Interviewer: The target is the bacterial small ribosomal subunit protein bS6.

Target sequence: MRRYETIYIANPNLDDEALKEVVAKFSDLIKKQKGSIIKIDEWGKRKMAYEVKRFDKGHYVLLDFCGLPEMVTELERNLKLDDRILKYSTVKIDEDVDPAELIVEEEKTEDSKENQVEEKQIESAEEA

Starting nanobody: QVQLQESGGGLVQAGGSLRLSCTVSGRLDVISAIGWFRQAAGKGREFVAAMYWYGTTAYHTDSVKGRFTISKDSAKNTMYLQMNSLKPEDTAVYYCAHMNGLGYRPRPEDADNWGQGTQVTVSS

Here is the predicted structure of the unmutated complex.
């Protein structure tokens, strides 16, 4: 499997319930395509460097996941077609990874942290 | 093409502090991350800290957690590395790097562009 990161930016006017539906849609799409989600990180509503589709803000979501290149093609097709999505970008992070090892490594890092200050500085609307 | 320029290195006594700056120019993607690597004499480059340019998620290698803090000033297009409680083993050339995406532990080969480096020397 290959490791990918996708950032997508959702319409800033979505309420919390609608944003939950967006996040669920794309996480479920990855699972249905037999991918593995490592992390979903919601960065919150942020200003963009320039306007996209007449908005200067959007809800930023990072998807960290593993899958096949064909799954990324399908994910991006669905992102492009969804009117709630302003912009997205995907990069390949690594090849020949084991998703189970990556999930365990992320959990160990969380368990070994000494304080919460850096997570607060990162500023997430949800748990960081 | 992203361009990177470091500053702020120098000589400092153990226990002291320095702040490195990395000025970023050129075209950044929404997934771009900027980070710091360091290279001690006779060794390879190792990851220190990185942050997504458009986000707040940051990662620090274990040996610097609690002592180094990465931050950014978007208005000045600058990424900072605040280094506190410096030790002689922190002595290295520090490089600013651009990456597409971040992951948990970036490797030098994940960077697609580098600054020229700035020397940090910590005396005992």
């Amino acid at each position: 499997m290959r490791r990918y990161e996708t950032i997508y930016i959702a319409n800033p006017n979505l309420d919390d319930e609608a944003l939950k539906e967006v996040v669920a849609k794309f996480s479920d799409l990855i699972k249905k395509q037999k991918g593995s989600i490592i992390k979903i990180d919601e960065w919150g509503k942020r200003k963009m460097a320039y306007e996209v589709k007449r908005f200067d803000k959007g809800h930023y979501v990072l998807l960290d996941f593993c899958g096949l290149p064909e799954m990324v093609t399908e994910l991006e097709r669905n992102l492009k077609l969804d009117d709630r999505i302003l912009k997205y970008s995907t990069v390949k992070i690594d090849e020949d990874v084991d998703p189970a090892e990556l999930i365990v490594e992320e959990e160990k890092t969380e368990d070994s942290k000494e304080n919460q200050v850096e997570e607060k500085q990162i500023e997430s609307a949800e748990e960081a | 093409q992203v361009q990177l320029q470091e500053s702020g290195g120098g000589l400092v006594q153990a226990g002291g502090s320095l702040r490195l700056s990395c000025t970023v120019s050129g075209r950044l993607d929404v997934i771009s991350a900027i980070g710091w690597f360091r290279q001690a004499a006779g060794k390879g480059r190792e990851f220190v800290a990185a942050m997504y340019w458009y986000g707040t998620t940051a990662y620090h290698t274990d040996s610097v957690k609690g002592r180094f803090t990465i931050s950014k000033d978007s208005a000045k297009n600058t990424m900072y590395l605040q280094m506190n409680s410096l030790k002689p083993e922190d002595t290295a050339v520090y490089y600013c790097a651009h990456m597409n995406g971040l992951g948990y532990r970036p490797r030098p080969e994940d960077a697609d562009n580098w600054g020229q480096g700035t020397q940090v020397t910590v005396s005992s």

Designer: Every structure and binding effect here is computed, not measured.

Interviewer: Numbering each chain sequentially, does N to M at position 100 of the binder reduce predicted binding?

Designer: No, it increases it, and this candidate becomes the template. Both side chains rest against the target's V91 from CDR3. Nonpolar methionine may suit a valine neighbour better than an amide does, though no new contact explains the gain.

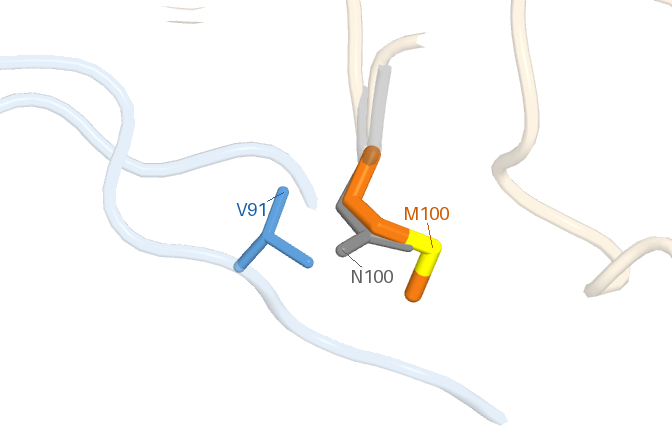
N to M at position 100 near V91, with the old side chain gray, the new one orange and target residues blue. Dashes in these pictures mark polar contacts in a single prediction; the text counts only contacts that most of the models share.

Interviewer: Consider G to S at position 55. Does it raise, lower or preserve predicted binding?

Designer: It lowers it sharply. G55, in CDR2, only grazes the target's W43 and R46, yet with serine the model cannot place the binder reliably. Perhaps the loop needs a backbone shape that glycine adopts most easily.

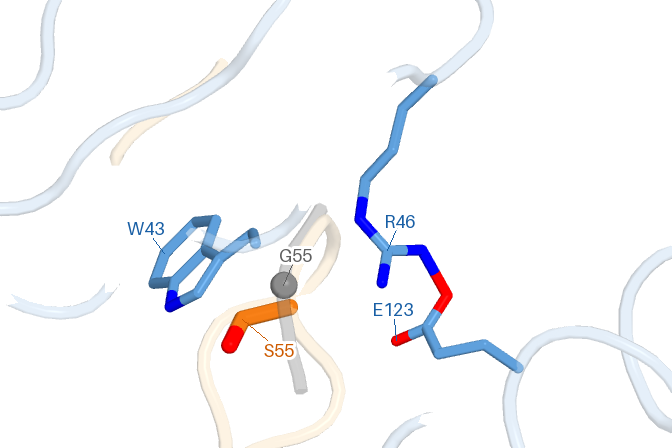
G to S at position 55, overlaid on the template's pose near target W43 and R46.

Interviewer: True or false: M to F at position 51 with Y to D at position 52 changes predicted binding very little.

Designer: False; it deteriorates greatly, and no dependable pose emerges. In CDR2, M51 has no lasting target contact, while Y52 hydrogen-bonds to the target's E5 and packs against E5, W43 and L62. Aspartate would remove the ring and bring negative charge near a glutamate, but the two edits cannot be separated.

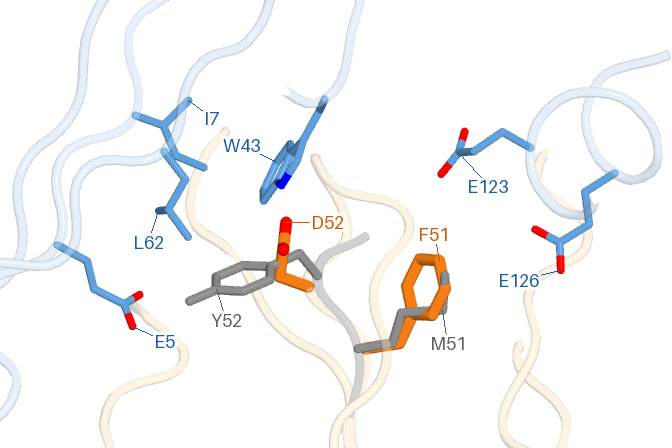
M to F at position 51 and Y to D at position 52, overlaid on the template's pose near target E5, W43 and L62.

Interviewer: Does Y to D at position 104 weaken binding in the model?

Designer: Yes. This CDR3 tyrosine lies against the target's R3, E105 and E106. Aspartate forms a salt bridge with R3 but sits near the like-charged E106. The binder shifts, losing hydrogen bonds from its T57 to target D41 and W43, and from its Y59 to target K39. The salt bridge apparently cannot repay those losses.

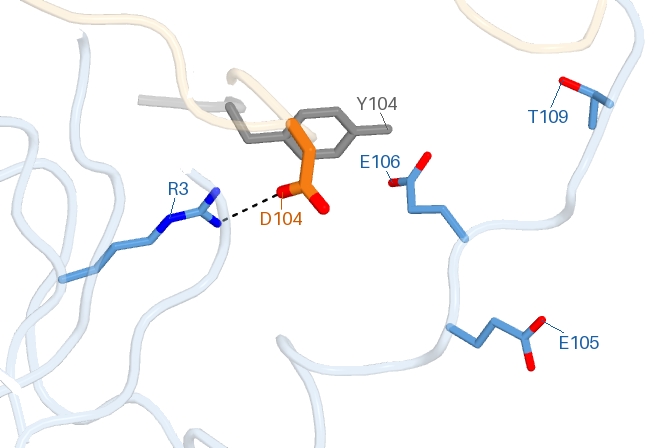
Y to D at position 104, with target R3, E105 and E106.

Interviewer: Take I to Y at position 31. Is binding expected to rise, fall or hold?

Designer: To fall steeply. I31, in CDR1, nestles against E5, I7 and V91 on the target's strands. Tyrosine leaves the binder without a convincing placement, possibly because its ring is too large for that spot.

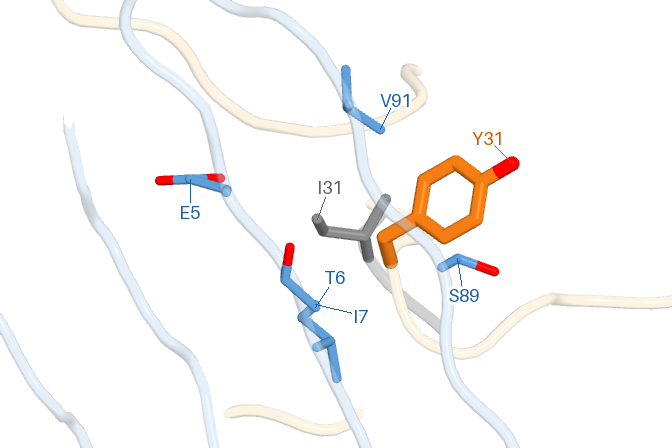
I to Y at position 31, with target E5, I7 and V91.

Interviewer: True or false: D to S at position 29 plus Y to R at position 59 leaves predicted binding about the same.

Designer: False; it drops a long way. In CDR1, D29's hydrogen bond to the target's S89 gives way to a faint touch. In CDR2, Y59's bond to target K39 goes too. Arginine pairs with the target's E106 and meets T109, but approaches the positive R3 and K39, and the pose moves. Lost bonds and repulsion could both contribute.

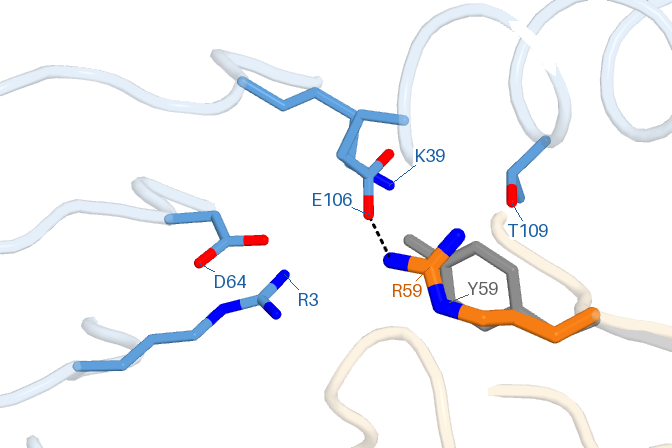
Y to R at position 59, with target R3, K39, E106 and T109.

Interviewer: Does I to P at position 31 with G to K at position 103 reduce predicted binding?

Designer: Yes, it does. Proline touches the target's S89 and V91 but gives up E5 and I7. In CDR3, lysine reaches target I93, while G103's backbone hydrogen bond to E5 disappears. The shifted binder also loses the bond from its L102 backbone to E5 and from its D29 to S89. A loosened hold on E5 may matter, though neither edit can be singled out.

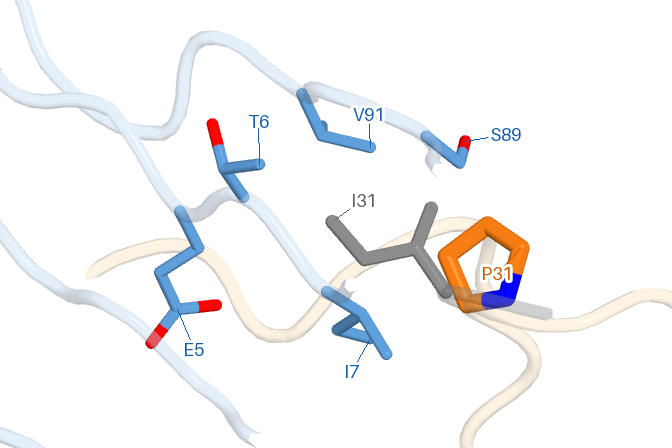
I to P at position 31, with target E5, I7, S89 and V91.

Interviewer: Consider Y to L at position 52 with G to S at position 103. Which way does predicted binding go?

Designer: Far down, with no trustworthy pose. In the template, both Y52 and the backbone of G103 hydrogen-bond to the target's E5, so either edit could be disturbing that anchor.

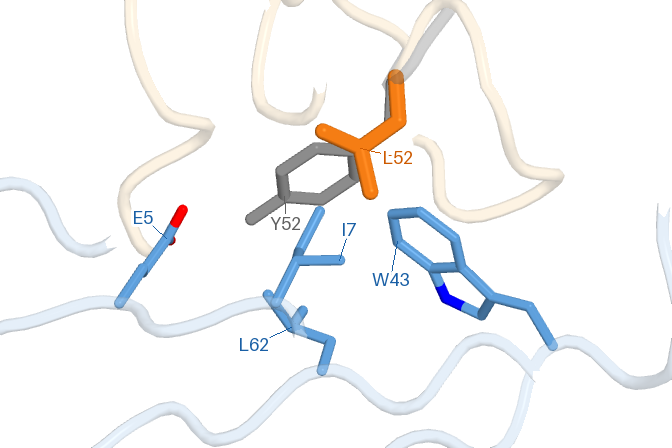
Y to L at position 52, overlaid on the template's pose near target E5, I7, W43 and L62.

Interviewer: True or false: Y to L at position 52 alone makes little difference to predicted binding.

Designer: False; it falls heavily, and again the binder finds no settled position. This edit is therefore enough by itself. Leucine is hydrophobic, but has neither a hydroxyl for the target's E5 nor a flat ring to lay against W43.

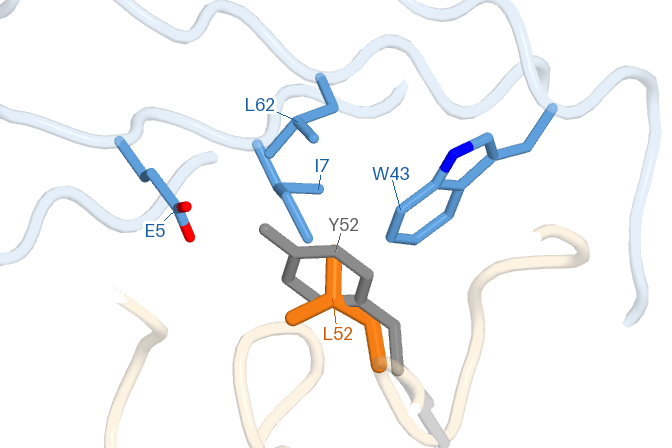
The single edit Y to L at position 52, overlaid on the template's pose near target E5, W43 and L62.

Interviewer: Does V to L at position 30 with I to N at position 31 reduce predicted binding?

Designer: No, it increases it, and both edits join M100 in the template. V30 touches the target's I7 and K87, whereas the longer leucine reaches I7, I9, Y60, Y88 and S89. N31 still packs on I7 and V91, and adds hydrogen bonds to E5 and S89. The pose adjusts, bringing the binder's Y52 onto I7 but costing the bonds from its D29 and G103. Together, broader packing and new polar contacts seem to outweigh that.

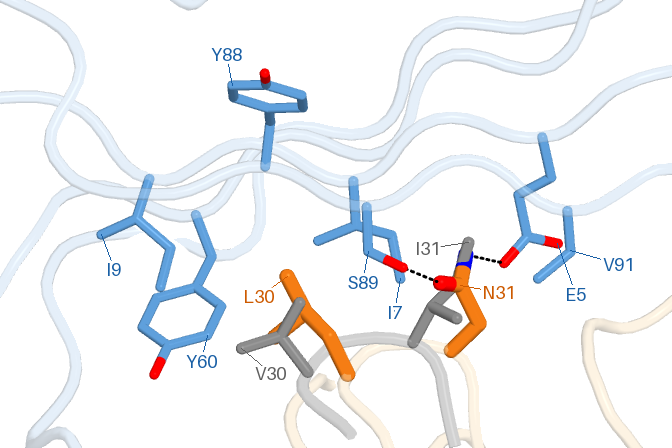
V to L at position 30 and I to N at position 31, with target E5, I7, I9, Y60, Y88, S89 and V91.

Interviewer: Consider T to S at position 57 with M to R at position 100. Do they raise, lower or preserve modelled binding?

Designer: They lower it. Serine keeps this CDR2 position's hydrogen bonds to the target's D41 and W43 but, lacking threonine's methyl, stops packing on W43 and L62. Arginine leans on target V91, which M100 now only brushes, and the pose shifts. Either the lost packing or a charge beside valine could be responsible.

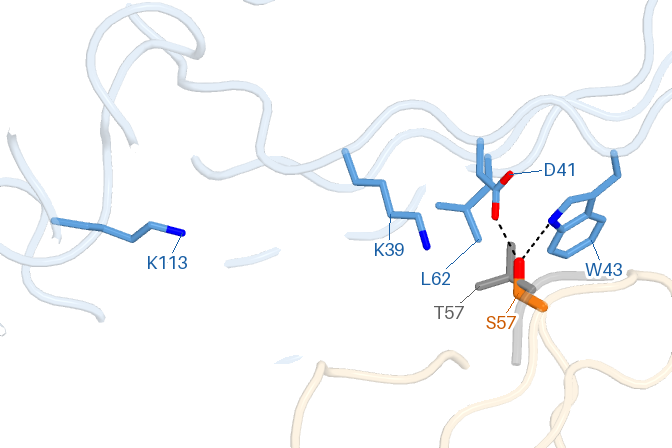
T to S at position 57, with target D41, W43 and L62.

Interviewer: True or false: going back from L to V at position 30 hardly changes predicted binding.

Designer: False; it worsens. Valine returns to the target's I7 and K87, letting go of I9, Y60, Y88 and S89. The binder moves and picks up contacts with target E107 and T109, which apparently do not compensate. This isolates leucine's benefit when N31 is present.

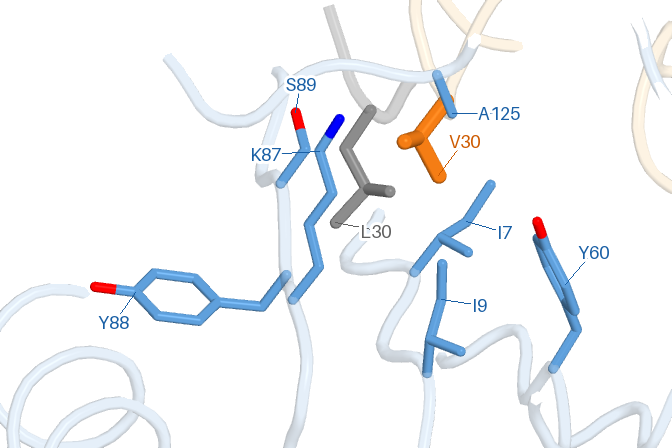
L to V at position 30, with target I7, I9, Y60, K87, Y88 and S89.

Interviewer: Does G to I at position 55 cost predicted binding?

Designer: Yes. Isoleucine packs against the target's W43, R46 and Y60, where glycine makes little contact. But the binder shifts, its L30 leaves Y60 and its T57 loses the bond to W43. Since the smaller serine also fares badly, I suspect backbone shape matters more than bulk.

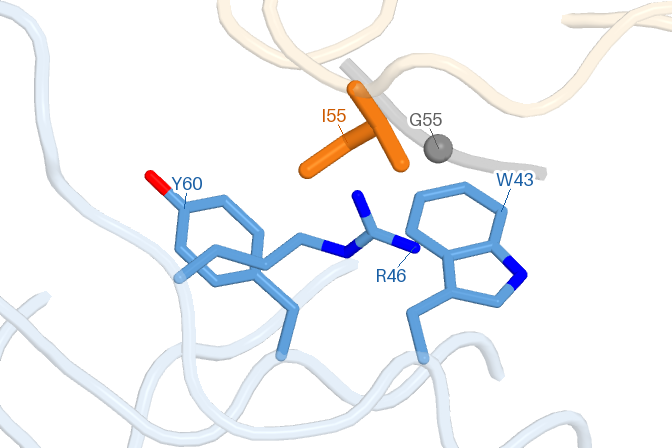
G to I at position 55, with target W43, R46 and Y60.

Interviewer: Take Y to L at position 54. Does predicted binding climb, drop or stay level?

Designer: It drops. Both residues only skim the target's W43, R46 and Y60 from CDR2, so their own contacts explain little. The effect may be indirect: the pose changes, and the binder's L30 trades target Y60 for K87.

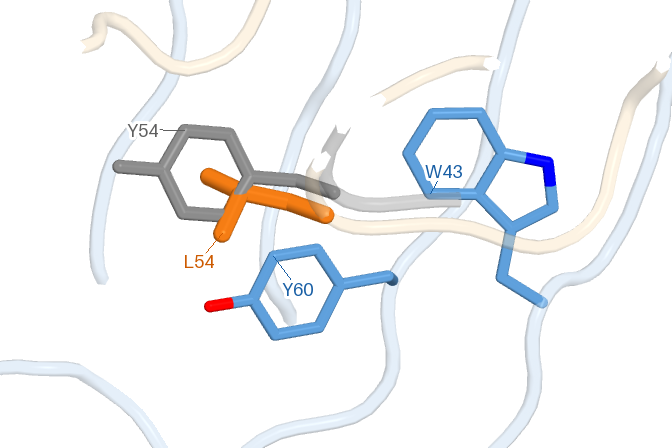
Y to L at position 54, with target W43 and Y60.

Interviewer: True or false: Y to M at position 52 has little effect on computed binding.

Designer: False; it deteriorates severely, leaving no credible pose. Y52 bonds to the target's E5 while packing on E5, I7, W43 and L62. Like leucine, flexible methionine supplies neither ring nor hydroxyl, which suggests that hydrophobicity alone is insufficient.

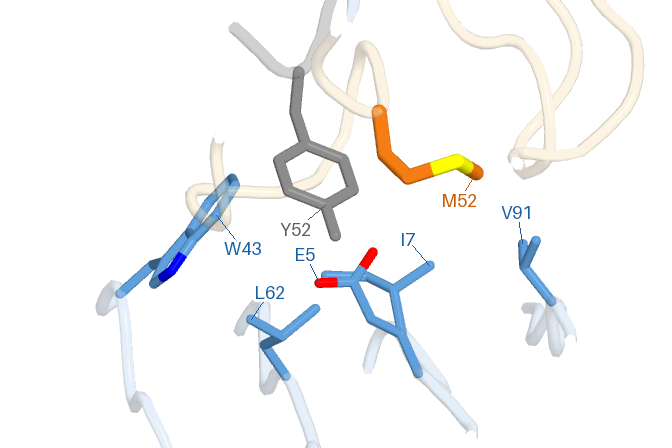
Y to M at position 52, with target E5, I7, W43 and L62.

Interviewer: Does N to D at position 31 reduce predicted binding?

Designer: Yes, by a wide margin. Aspartate keeps the bond to the target's S89 and the contact with V91, but loses E5 and I7 as the pose shifts. Asparagine's amide can donate a hydrogen bond to glutamate; the similarly shaped carboxylate normally cannot, and probably repels it.

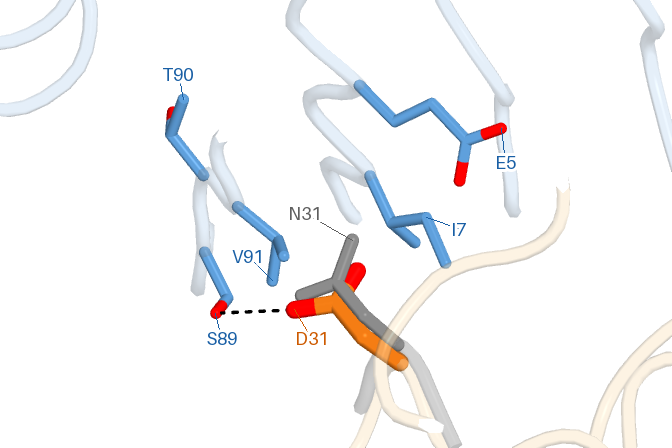
N to D at position 31, with target E5, I7, S89 and V91.

Interviewer: Which design is best overall?

Designer: The template carrying V to L at position 30, I to N at position 31 and N to M at position 100. It is predicted to bind far better than the starting nanobody, with moderate confidence in the modelled interface.

Its sequence: QVQLQESGGGLVQAGGSLRLSCTVSGRLDLNSAIGWFRQAAGKGREFVAAMYWYGTTAYHTDSVKGRFTISKDSAKNTMYLQMNSLKPEDTAVYYCAHMMGLGYRPRPEDADNWGQGTQVTVSS

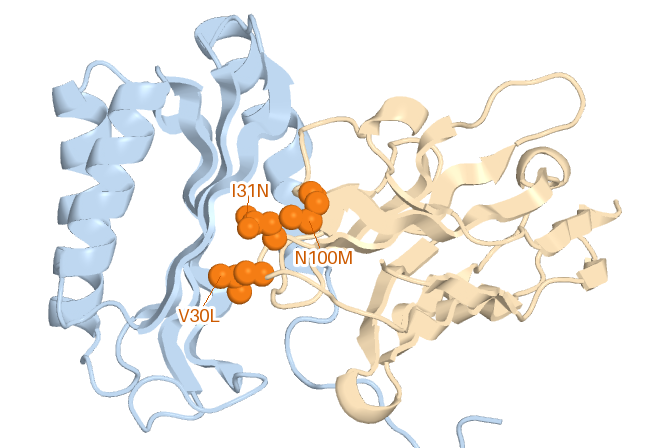
The final complex, with the target pale blue, the binder pale orange and side chains that differ from the start as orange spheres.

Interviewer: What does this target want from a binder?

Designer: The predictions favor a mix of packing and hydrogen bonding across its strands. At binder position 30, that means leucine reaching the patch around target I7, I9, Y60 and Y88. Position 31 suits a compact, neutral amide linking target E5 and S89, and position 52 a tyrosine that bonds to E5 while covering I7, W43 and L62.

In support, the binder's T57 bonds to target D41 and W43, its Y59 bonds to K39, and its Y104 rests on the target's helical L102 and E105. The predictions also favor G55, Y54 and M100, despite their light contact.

They disfavor negative charge beside the target's E5, a large ring at position 31, aliphatic replacements for Y52, and new contacts that come at the expense of the established hydrogen bonds and packing together.